Nanobody variants against a NIPSNAP domain-containing protein

The surface this nanobody covers combines helix, loop and strand, with charged side chains lying beside exposed leucines. It belongs to a NIPSNAP domain-containing protein from Actinomycetes. None of these binders has been made or tested; structures and outcomes alike are computed.

The target, possibly one domain of the full protein: MPATTQVRTYTVREGLLDEWVRRWQEEIVPLRLKFGFCLGGAWIDRERHHFIWEISFEGPETFAERNRHYWDSPEREAMALNPEDYLLSTDVREVTRVY

The starting nanobody: EVQLLESGGGEVQPGGSLRLSCAASGFSVSSYHQSWYRQAPGKQREWVSVIYKSGGTHYAESVKGRFTISRDNAKNTLYLQMSSLRAEDTAVYYCAKEDFENGELDAYWGQGTLVTVKP

Predicted starting complex, target first:
């Protein structure tokens, strides 16, 4: 299957951006990698409380199918990090790399 | 169908108090994070406070110590108790149900209730 890449822009609750970044790095990144996702860049815009990151998948199943498997997994259920506690909004865009 | 109906807005003098209510239907308020937002004239909507499914709360710095978010699960109603009101608190206040699924957050909004703090 061709790679599917998403750019995700999260607006983080005031006061929680640094904690979100730390826990994203410590807990979300390792599990996403274990499930075969590739992670691109990750950035913050501190003035706007945004966290921006790239995630892609290329494999026998679609991105959507693998993402569902990730969220349904026992490992994700056991994770002590609930993004909804930190996030005000999510913007998820499927993108095509041109560079 | 999810519906959220805010009430309790009105005019108050500086230093006054109001309690806003948000009657919810189509879901249980205890099963989701619930937030208040506000939008002043000519400004972007800003987040005010959240009550988590667990019952924990979090506040924007500008309202911390003056506003209290709460809920009544039996009445399926969210509240915002506002005290020590200032002119800067003048805004339309919205309640929101936050729904998180598969890495995406959706918000369902009420129509809002106007709070005016007279100069």
């Amino acid at each position: 299957m061709p790679a599917t890449t998403q750019v995700r822009t999260y607006t983080v609750r005031e006061g929680l951006l640094d904690e979100w970044v730390r826990r994203w790095q410590e807990e979300i990144v390792p599990l996403r990698l274990k499930f075969g996702f590739c992670l691109g860049g990750a950035w913050i815009d501190r003035e706007r409380h945004h966290f921006i990151w790239e995630i892609s998948f290329e494999g026998p199943e679609t991105f959507a199918e693998r993402n569902r498997h990730y969220w349904d997994s026992p490992e994700r259920e056991a994770m002590a990090l609930n993004p909804e506690d930190y996030l005000l909004s999510t913007d998820v865009r499927e993108v095509t790399r041109v560079y | 169908e999810v519906q959220l109906l805010e009430s309790g807005g009105g005019e108050v003098q500086p230093g006054g108090s109001l309690r806003l209510s948000c009657a919810a239907s189509g879901f249980s308020v205890s099963s989701y994070h619930q937030s208040w937002y506000r939008q002043a004239p000519g400004k972007q909507r800003e987040w005010v406070s959240v009550i988590y499914k667990s019952g924990g709360t979090h506040y924007a710095e500008s309202v911390k110590g003056r506003f209290t978010i709460s809920r009544d699960n039996a009445k399926n109603t969210l509240y915002l108790q506002m005290s020590s009101l200032r002119a800067e608190d003048t805004a339309v206040y919205y309640c929101a149900k936050e729904d998180f699924e598969n890495g995406e957050l959706d918000a369902y909004w009420g129509q809002g209730t106007l709070v005016t703090v007279k100069p």

Numbering is sequential along each chain and follows no antibody scheme. At the start, binder E98 and K53 form salt bridges with target R13 and E84, respectively. Binder H33 and Y52 hydrogen-bond to target D85, while binder F100 and L105 rest on target E84 and L88. Each step compares a variant with the baseline, the best design so far.

Problem: Is binding lower or higher after N102Y+D106T?

Solution: Higher, by prediction, and both mutations enter the baseline. In CDR3, N102 has no steady contact, whereas Y102 lies against R68, W71 and D72 of a target helix, hydrogen-bonding to D72 and, through backbone, to target N67. Position 106 has no lasting contact either way. Tyrosine is the likelier contributor, though this step cannot separate the two.

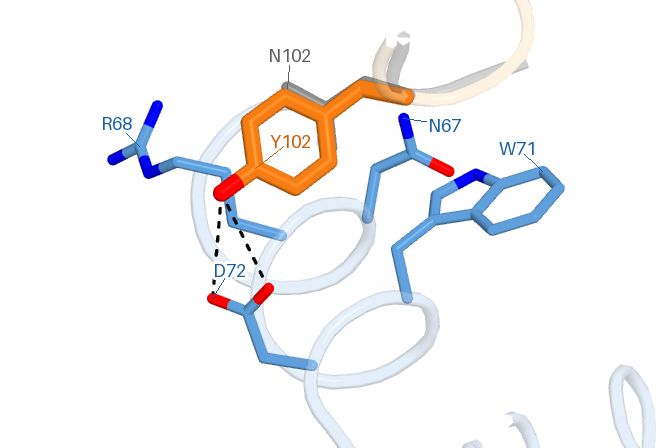
N102Y, with the old side chain gray, the new one orange, and target N67, R68, W71 and D72 blue. In every panel, a dashed line is a polar contact in that particular model; the text counts only contacts that most of the models share.

Problem: Is E98Q worth making?

Solution: Probably not; binding is predicted to fall sharply. Glutamine keeps roughly the shape of this CDR3 glutamate but lacks the charge that pairs with target R13, and no reliable bound arrangement emerges. The salt bridge appears to be an anchor.

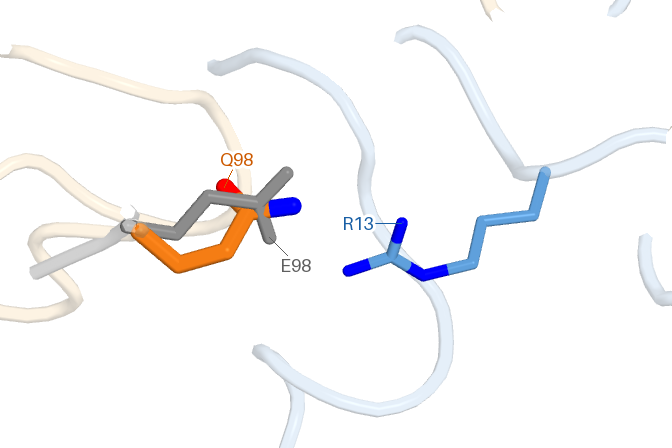
E98Q laid onto the earlier pose, beside target R13.

Problem: How does E98Y+E104N affect recognition of the target?

Solution: Predicted recognition suffers badly, and the nanobody cannot be placed with confidence. The mutations replace both the partner of target R13 and the CDR3 glutamate resting on target V92. The lost salt bridge could suffice, so the share of E104N is unknown.

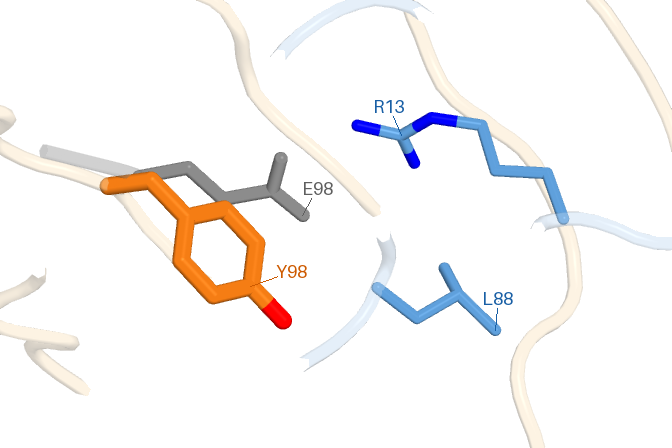
E98Y laid onto the earlier pose, with target R13 and L88.

Problem: Is Y52L+L105G an improvement over the baseline?

Solution: No, it is a large predicted setback. Y52 in CDR2 holds target D85, while L105 in CDR3 covers target L88 and makes a backbone hydrogen bond to target T90. Their replacements only graze the surface. The nanobody shifts, gaining framework contacts through Y37 and W47 but losing the hold of H33 on target E84 and D85. Either mutation could be responsible.

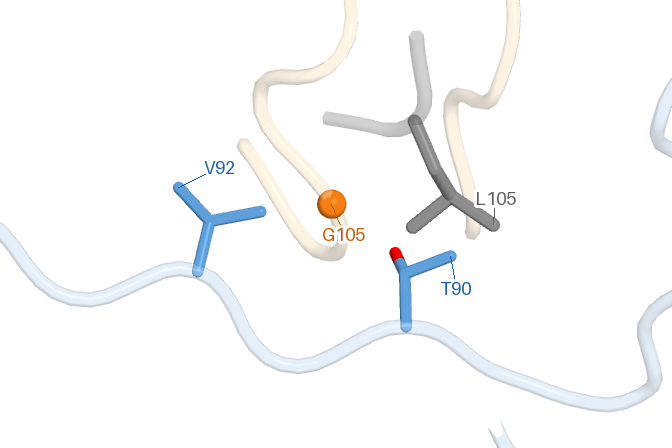
L105G near target T90 and V92, with the old binder laid onto the new pose.

Problem: Would you keep F100R+Y102E or drop it?

Solution: Drop it; predicted binding falls steeply, with no convincing complex. Binder F100 sits against target W71, P83 and E84, and binder Y102 shares W71. Two charged side chains probably cover this patch poorly, and the new glutamate may also repel target D72.

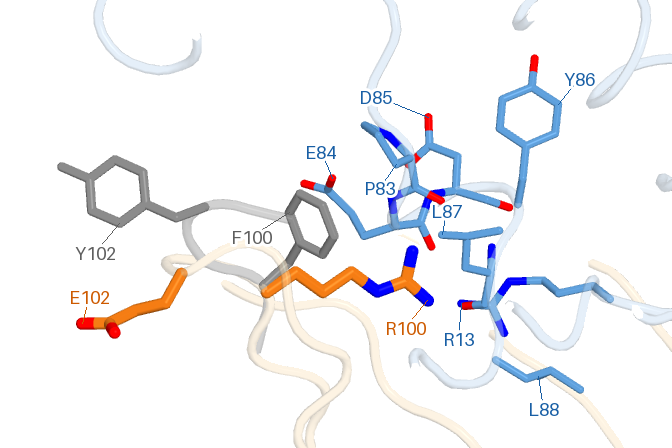
F100R+Y102E laid onto the earlier pose, with target R13 and P83 through L88.

Problem: Is binding diminished by G103Y?

Solution: Yes, greatly, in a prediction that yields no dependable pose. This CDR3 glycine just brushes target Y10, W71 and T90. There may be no room for a ring, or the loop may need a backbone shape that glycine adopts most easily.

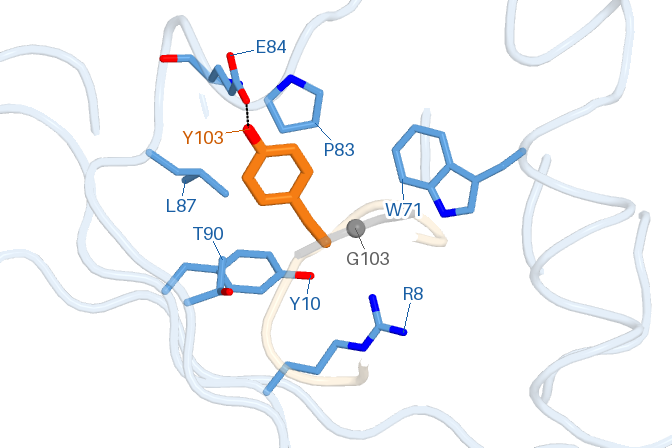
G103Y with nearby target residues, including Y10, W71 and T90.

Problem: Does Q34M lower or raise binding?

Solution: It raises predicted binding and joins the baseline. Neither side chain at this CDR1 position steadily touches the target, so the contacts do not explain the gain.

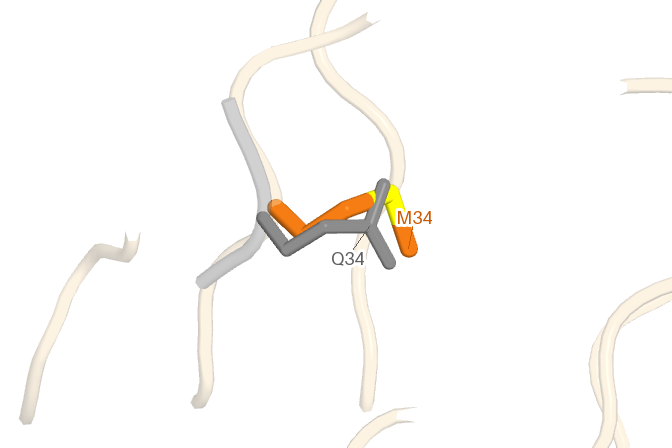
Q34M, with no target residue close enough to draw.

Problem: What about A107I, is it worth it?

Solution: Probably, yes; a gain is predicted, and it is carried forward. Unlike alanine, isoleucine at this CDR3 position just reaches target L88. A little extra nonpolar contact may help, even though binder E98 now lies near the like charge of target E84.

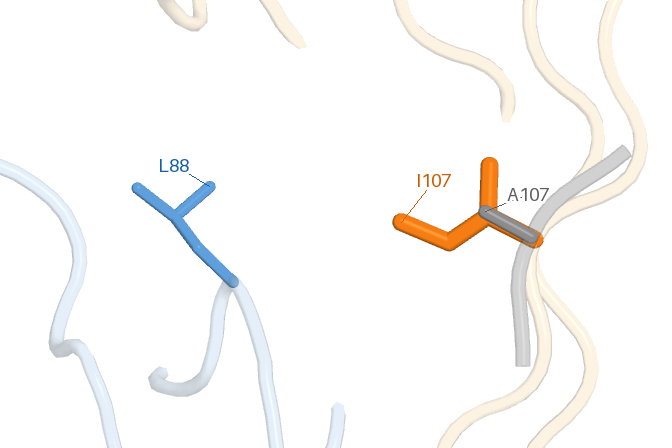
A107I beside target L88.

Problem: What does F100V do to recognition?

Solution: Modelled recognition suffers. Valine retains contact with target E84 but loses W71 and P83. Binder L105 picks up target L87, yet the salt bridge from binder K53 and the backbone bond from binder Y102 to target N67 disappear. Valine seems too short to span the patch.

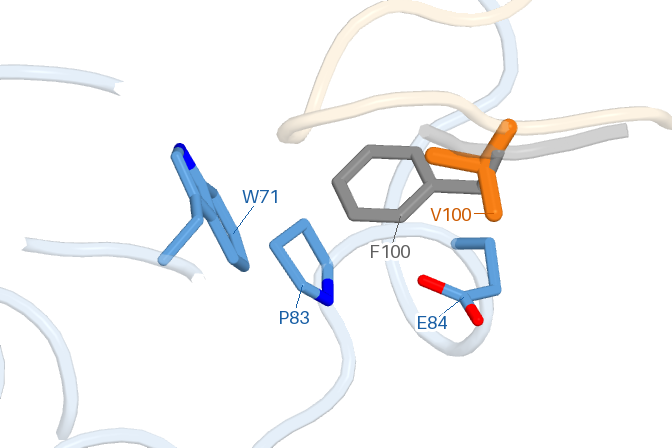
F100V with target W71, P83 and E84.

Problem: Does H58F+Y102F improve on the baseline?

Solution: No, predicted binding is weaker. In CDR2, F58 still lies against target R13 and L16 but lacks histidine's hydrogen bond to the backbone of target E14. Binder F102 keeps its backbone bonds and its contact with target R68 and W71, but lets go of D72. Each ring loses its polar atoms, and either loss may matter.

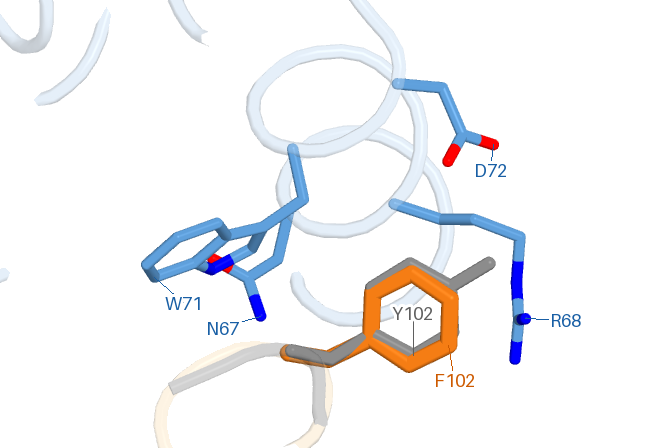
Y102F with target N67, R68, W71 and D72.

Problem: Should L105I be kept or dropped?

Solution: Either way; predicted binding hardly shifts, and the baseline retains leucine. Isoleucine trades target L88 for L87, S89 and T90 while preserving the backbone bond to T90. This strand apparently accepts either hydrophobic shape.

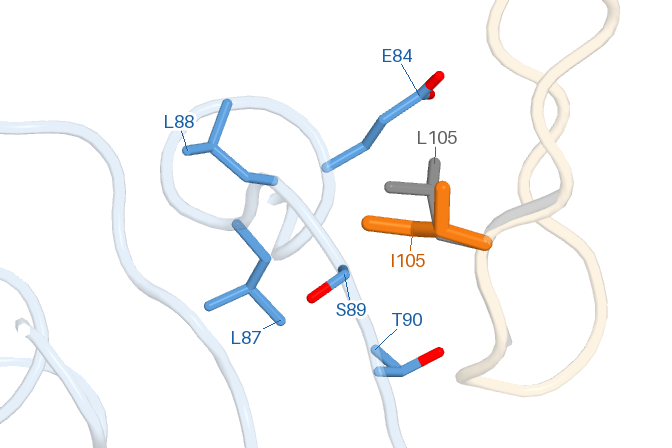
L105I with target E84 and L87 through T90.

Problem: Does F100Y diminish binding?

Solution: No, computed binding is about the same, and phenylalanine stays. Tyrosine covers the same target residues, W71, P83 and E84, suggesting that the ring does the work and the hydroxyl adds little.

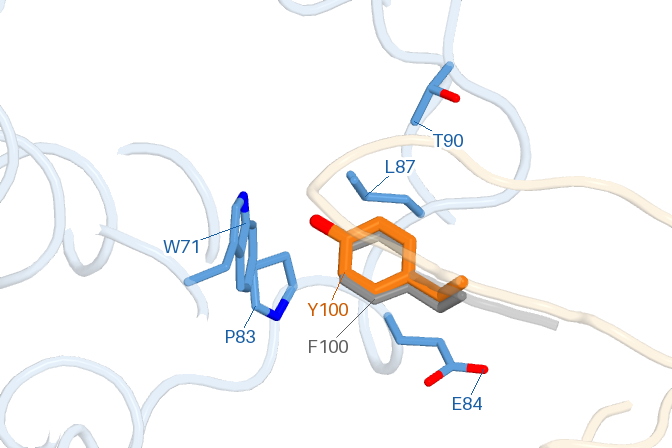
F100Y with target W71, P83, E84, L87 and T90.

Problem: Is binding lower or higher after Y102S?

Solution: It is predicted to be lower. Serine keeps only the packing against target W71, giving up R68, D72 and the hydrogen bonds. A hydroxyl evidently does little here without the ring's reach and surface.

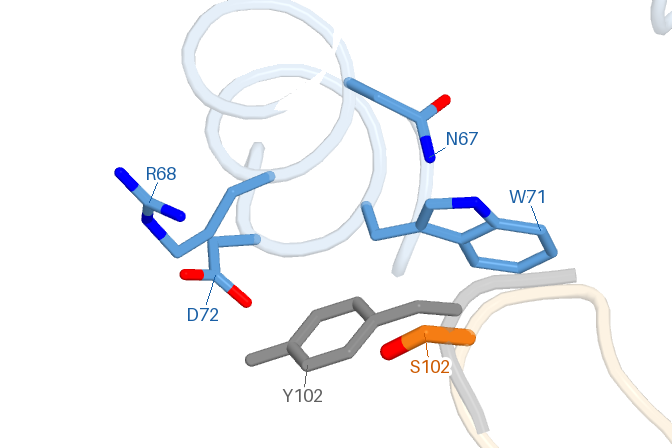
Y102S with target N67, R68, W71 and D72.

Problem: Is H58Y worthwhile?

Solution: Probably, yes; binding is expected to rise, and this variant becomes the baseline. Like histidine, tyrosine contacts target R13 and L16 and hydrogen-bonds to the backbone of E14. Those unchanged partners leave the gain unexplained, though a larger ring that can still donate a hydrogen bond may fit better.

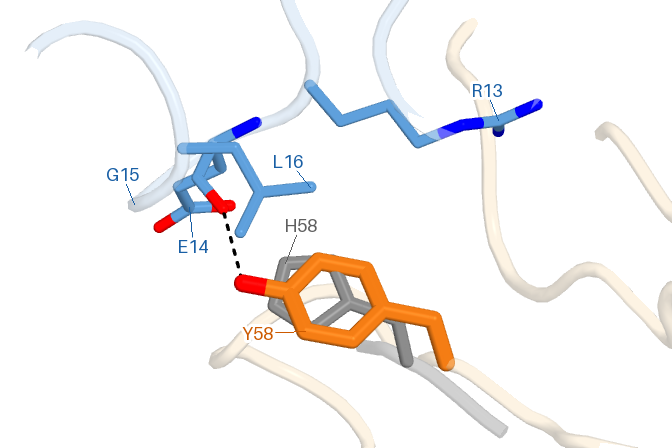
H58Y with target R13, E14, G15 and L16.

Problem: How well is the target recognised after Y102K?

Solution: Far less well, by prediction, with no trustworthy pose. Lysine might seem a partner for target D72, but it would also sit near the positive target R68, and it offers no flat face to target W71. Both drawbacks could contribute.

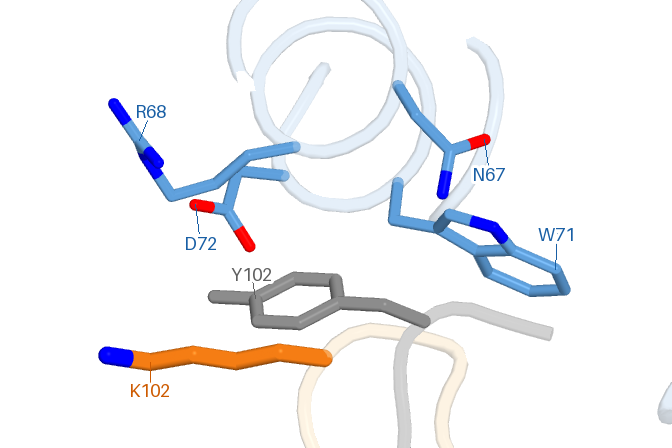
Y102K laid onto the earlier pose, with target N67, R68, W71 and D72.

Problem: Is G103Y an improvement now that the baseline also carries Q34M+H58Y+A107I?

Solution: No, it is again predicted to be much worse, and the binder finds no well-defined placement. Gains elsewhere apparently do not make a bulky residue acceptable where glycine skims target Y10, W71 and T90.

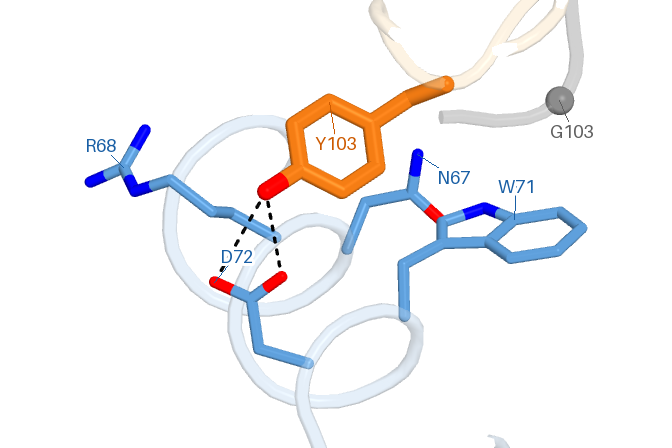
G103Y with target N67, R68, W71 and D72.

Problem: Would you keep F100L?

Solution: Drop it; modelled binding suffers. Leucine reaches target P83 and E84 but, like valine, misses W71. Both aromatic residues tried here reach that tryptophan, so hydrophobicity alone seems insufficient.

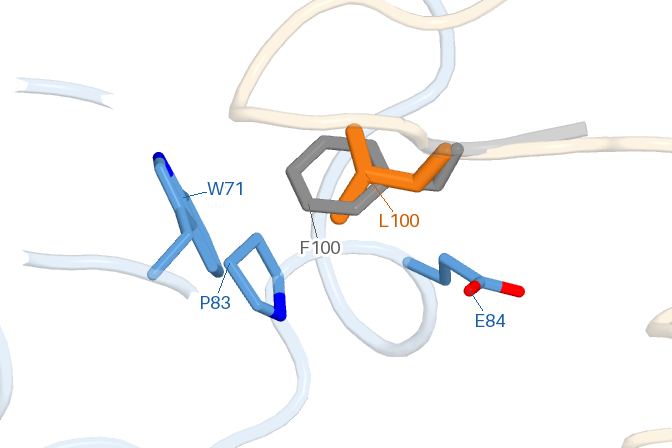
F100L with target W71, P83 and E84.

Problem: Is binding diminished in the E104D variant?

Solution: Yes, the predicted loss is large. Glutamate rests on target V92, whereas the shorter aspartate scarcely reaches T90 and V92. Binder Y58 also loses its contacts with target R13, E14 and L16. Since the charge is unchanged, side-chain length probably matters.

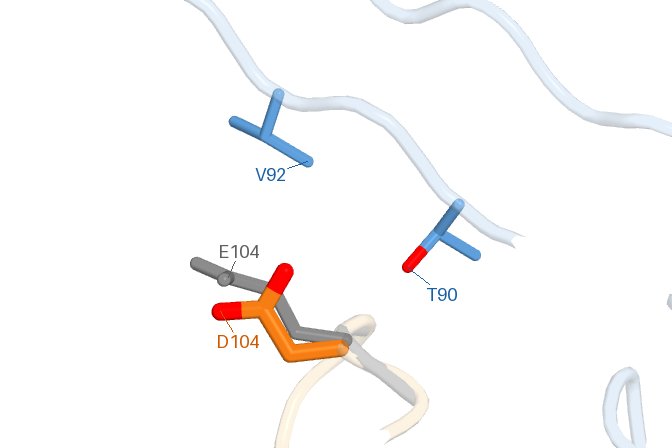
E104D with target T90 and V92.

The best design in the series carries Q34M+H58Y+N102Y+D106T+A107I. Its predicted binding is far better than that of the start, and its interface is modelled with confidence.

Its sequence: EVQLLESGGGEVQPGGSLRLSCAASGFSVSSYHMSWYRQAPGKQREWVSVIYKSGGTYYAESVKGRFTISRDNAKNTLYLQMSSLRAEDTAVYYCAKEDFEYGELTIYWGQGTLVTVKP

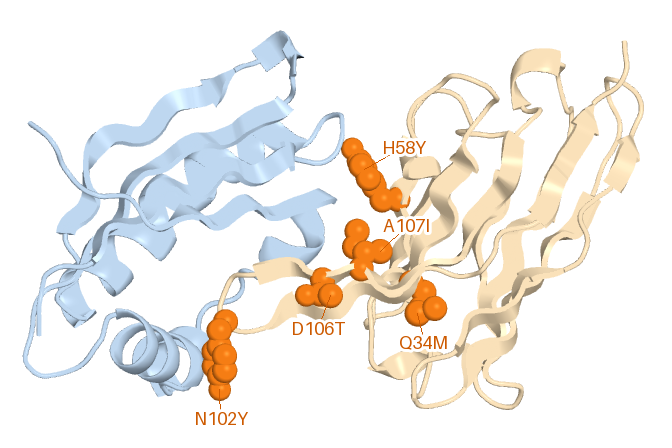
The final complex, with the target pale blue, the binder pale orange and side chains that differ from the start as orange spheres.

What, then, does this target want from a binder? The predictions favor glutamate at binder position 98 for target R13, an aromatic ring at 100 for target W71, P83 and E84, and tyrosine at 102 against the target helix. Further along CDR3, they favor glycine at 103, glutamate at 104, and leucine or isoleucine at 105 beside the target strand. In CDR2, tyrosine at 58 combines packing with a hydrogen bond to the target backbone.

Binder H33, Y52 and K53 hold the target's acidic E84 and D85, though none is varied alone. Methionine at binder position 34 and isoleucine at 107 help predicted binding with little or no direct contact. The predictions argue against neutralizing 98, shrinking the rings at 100 and 102 or exchanging them for charges, adding bulk at 103, shortening 104, and trimming 52 and 105 together.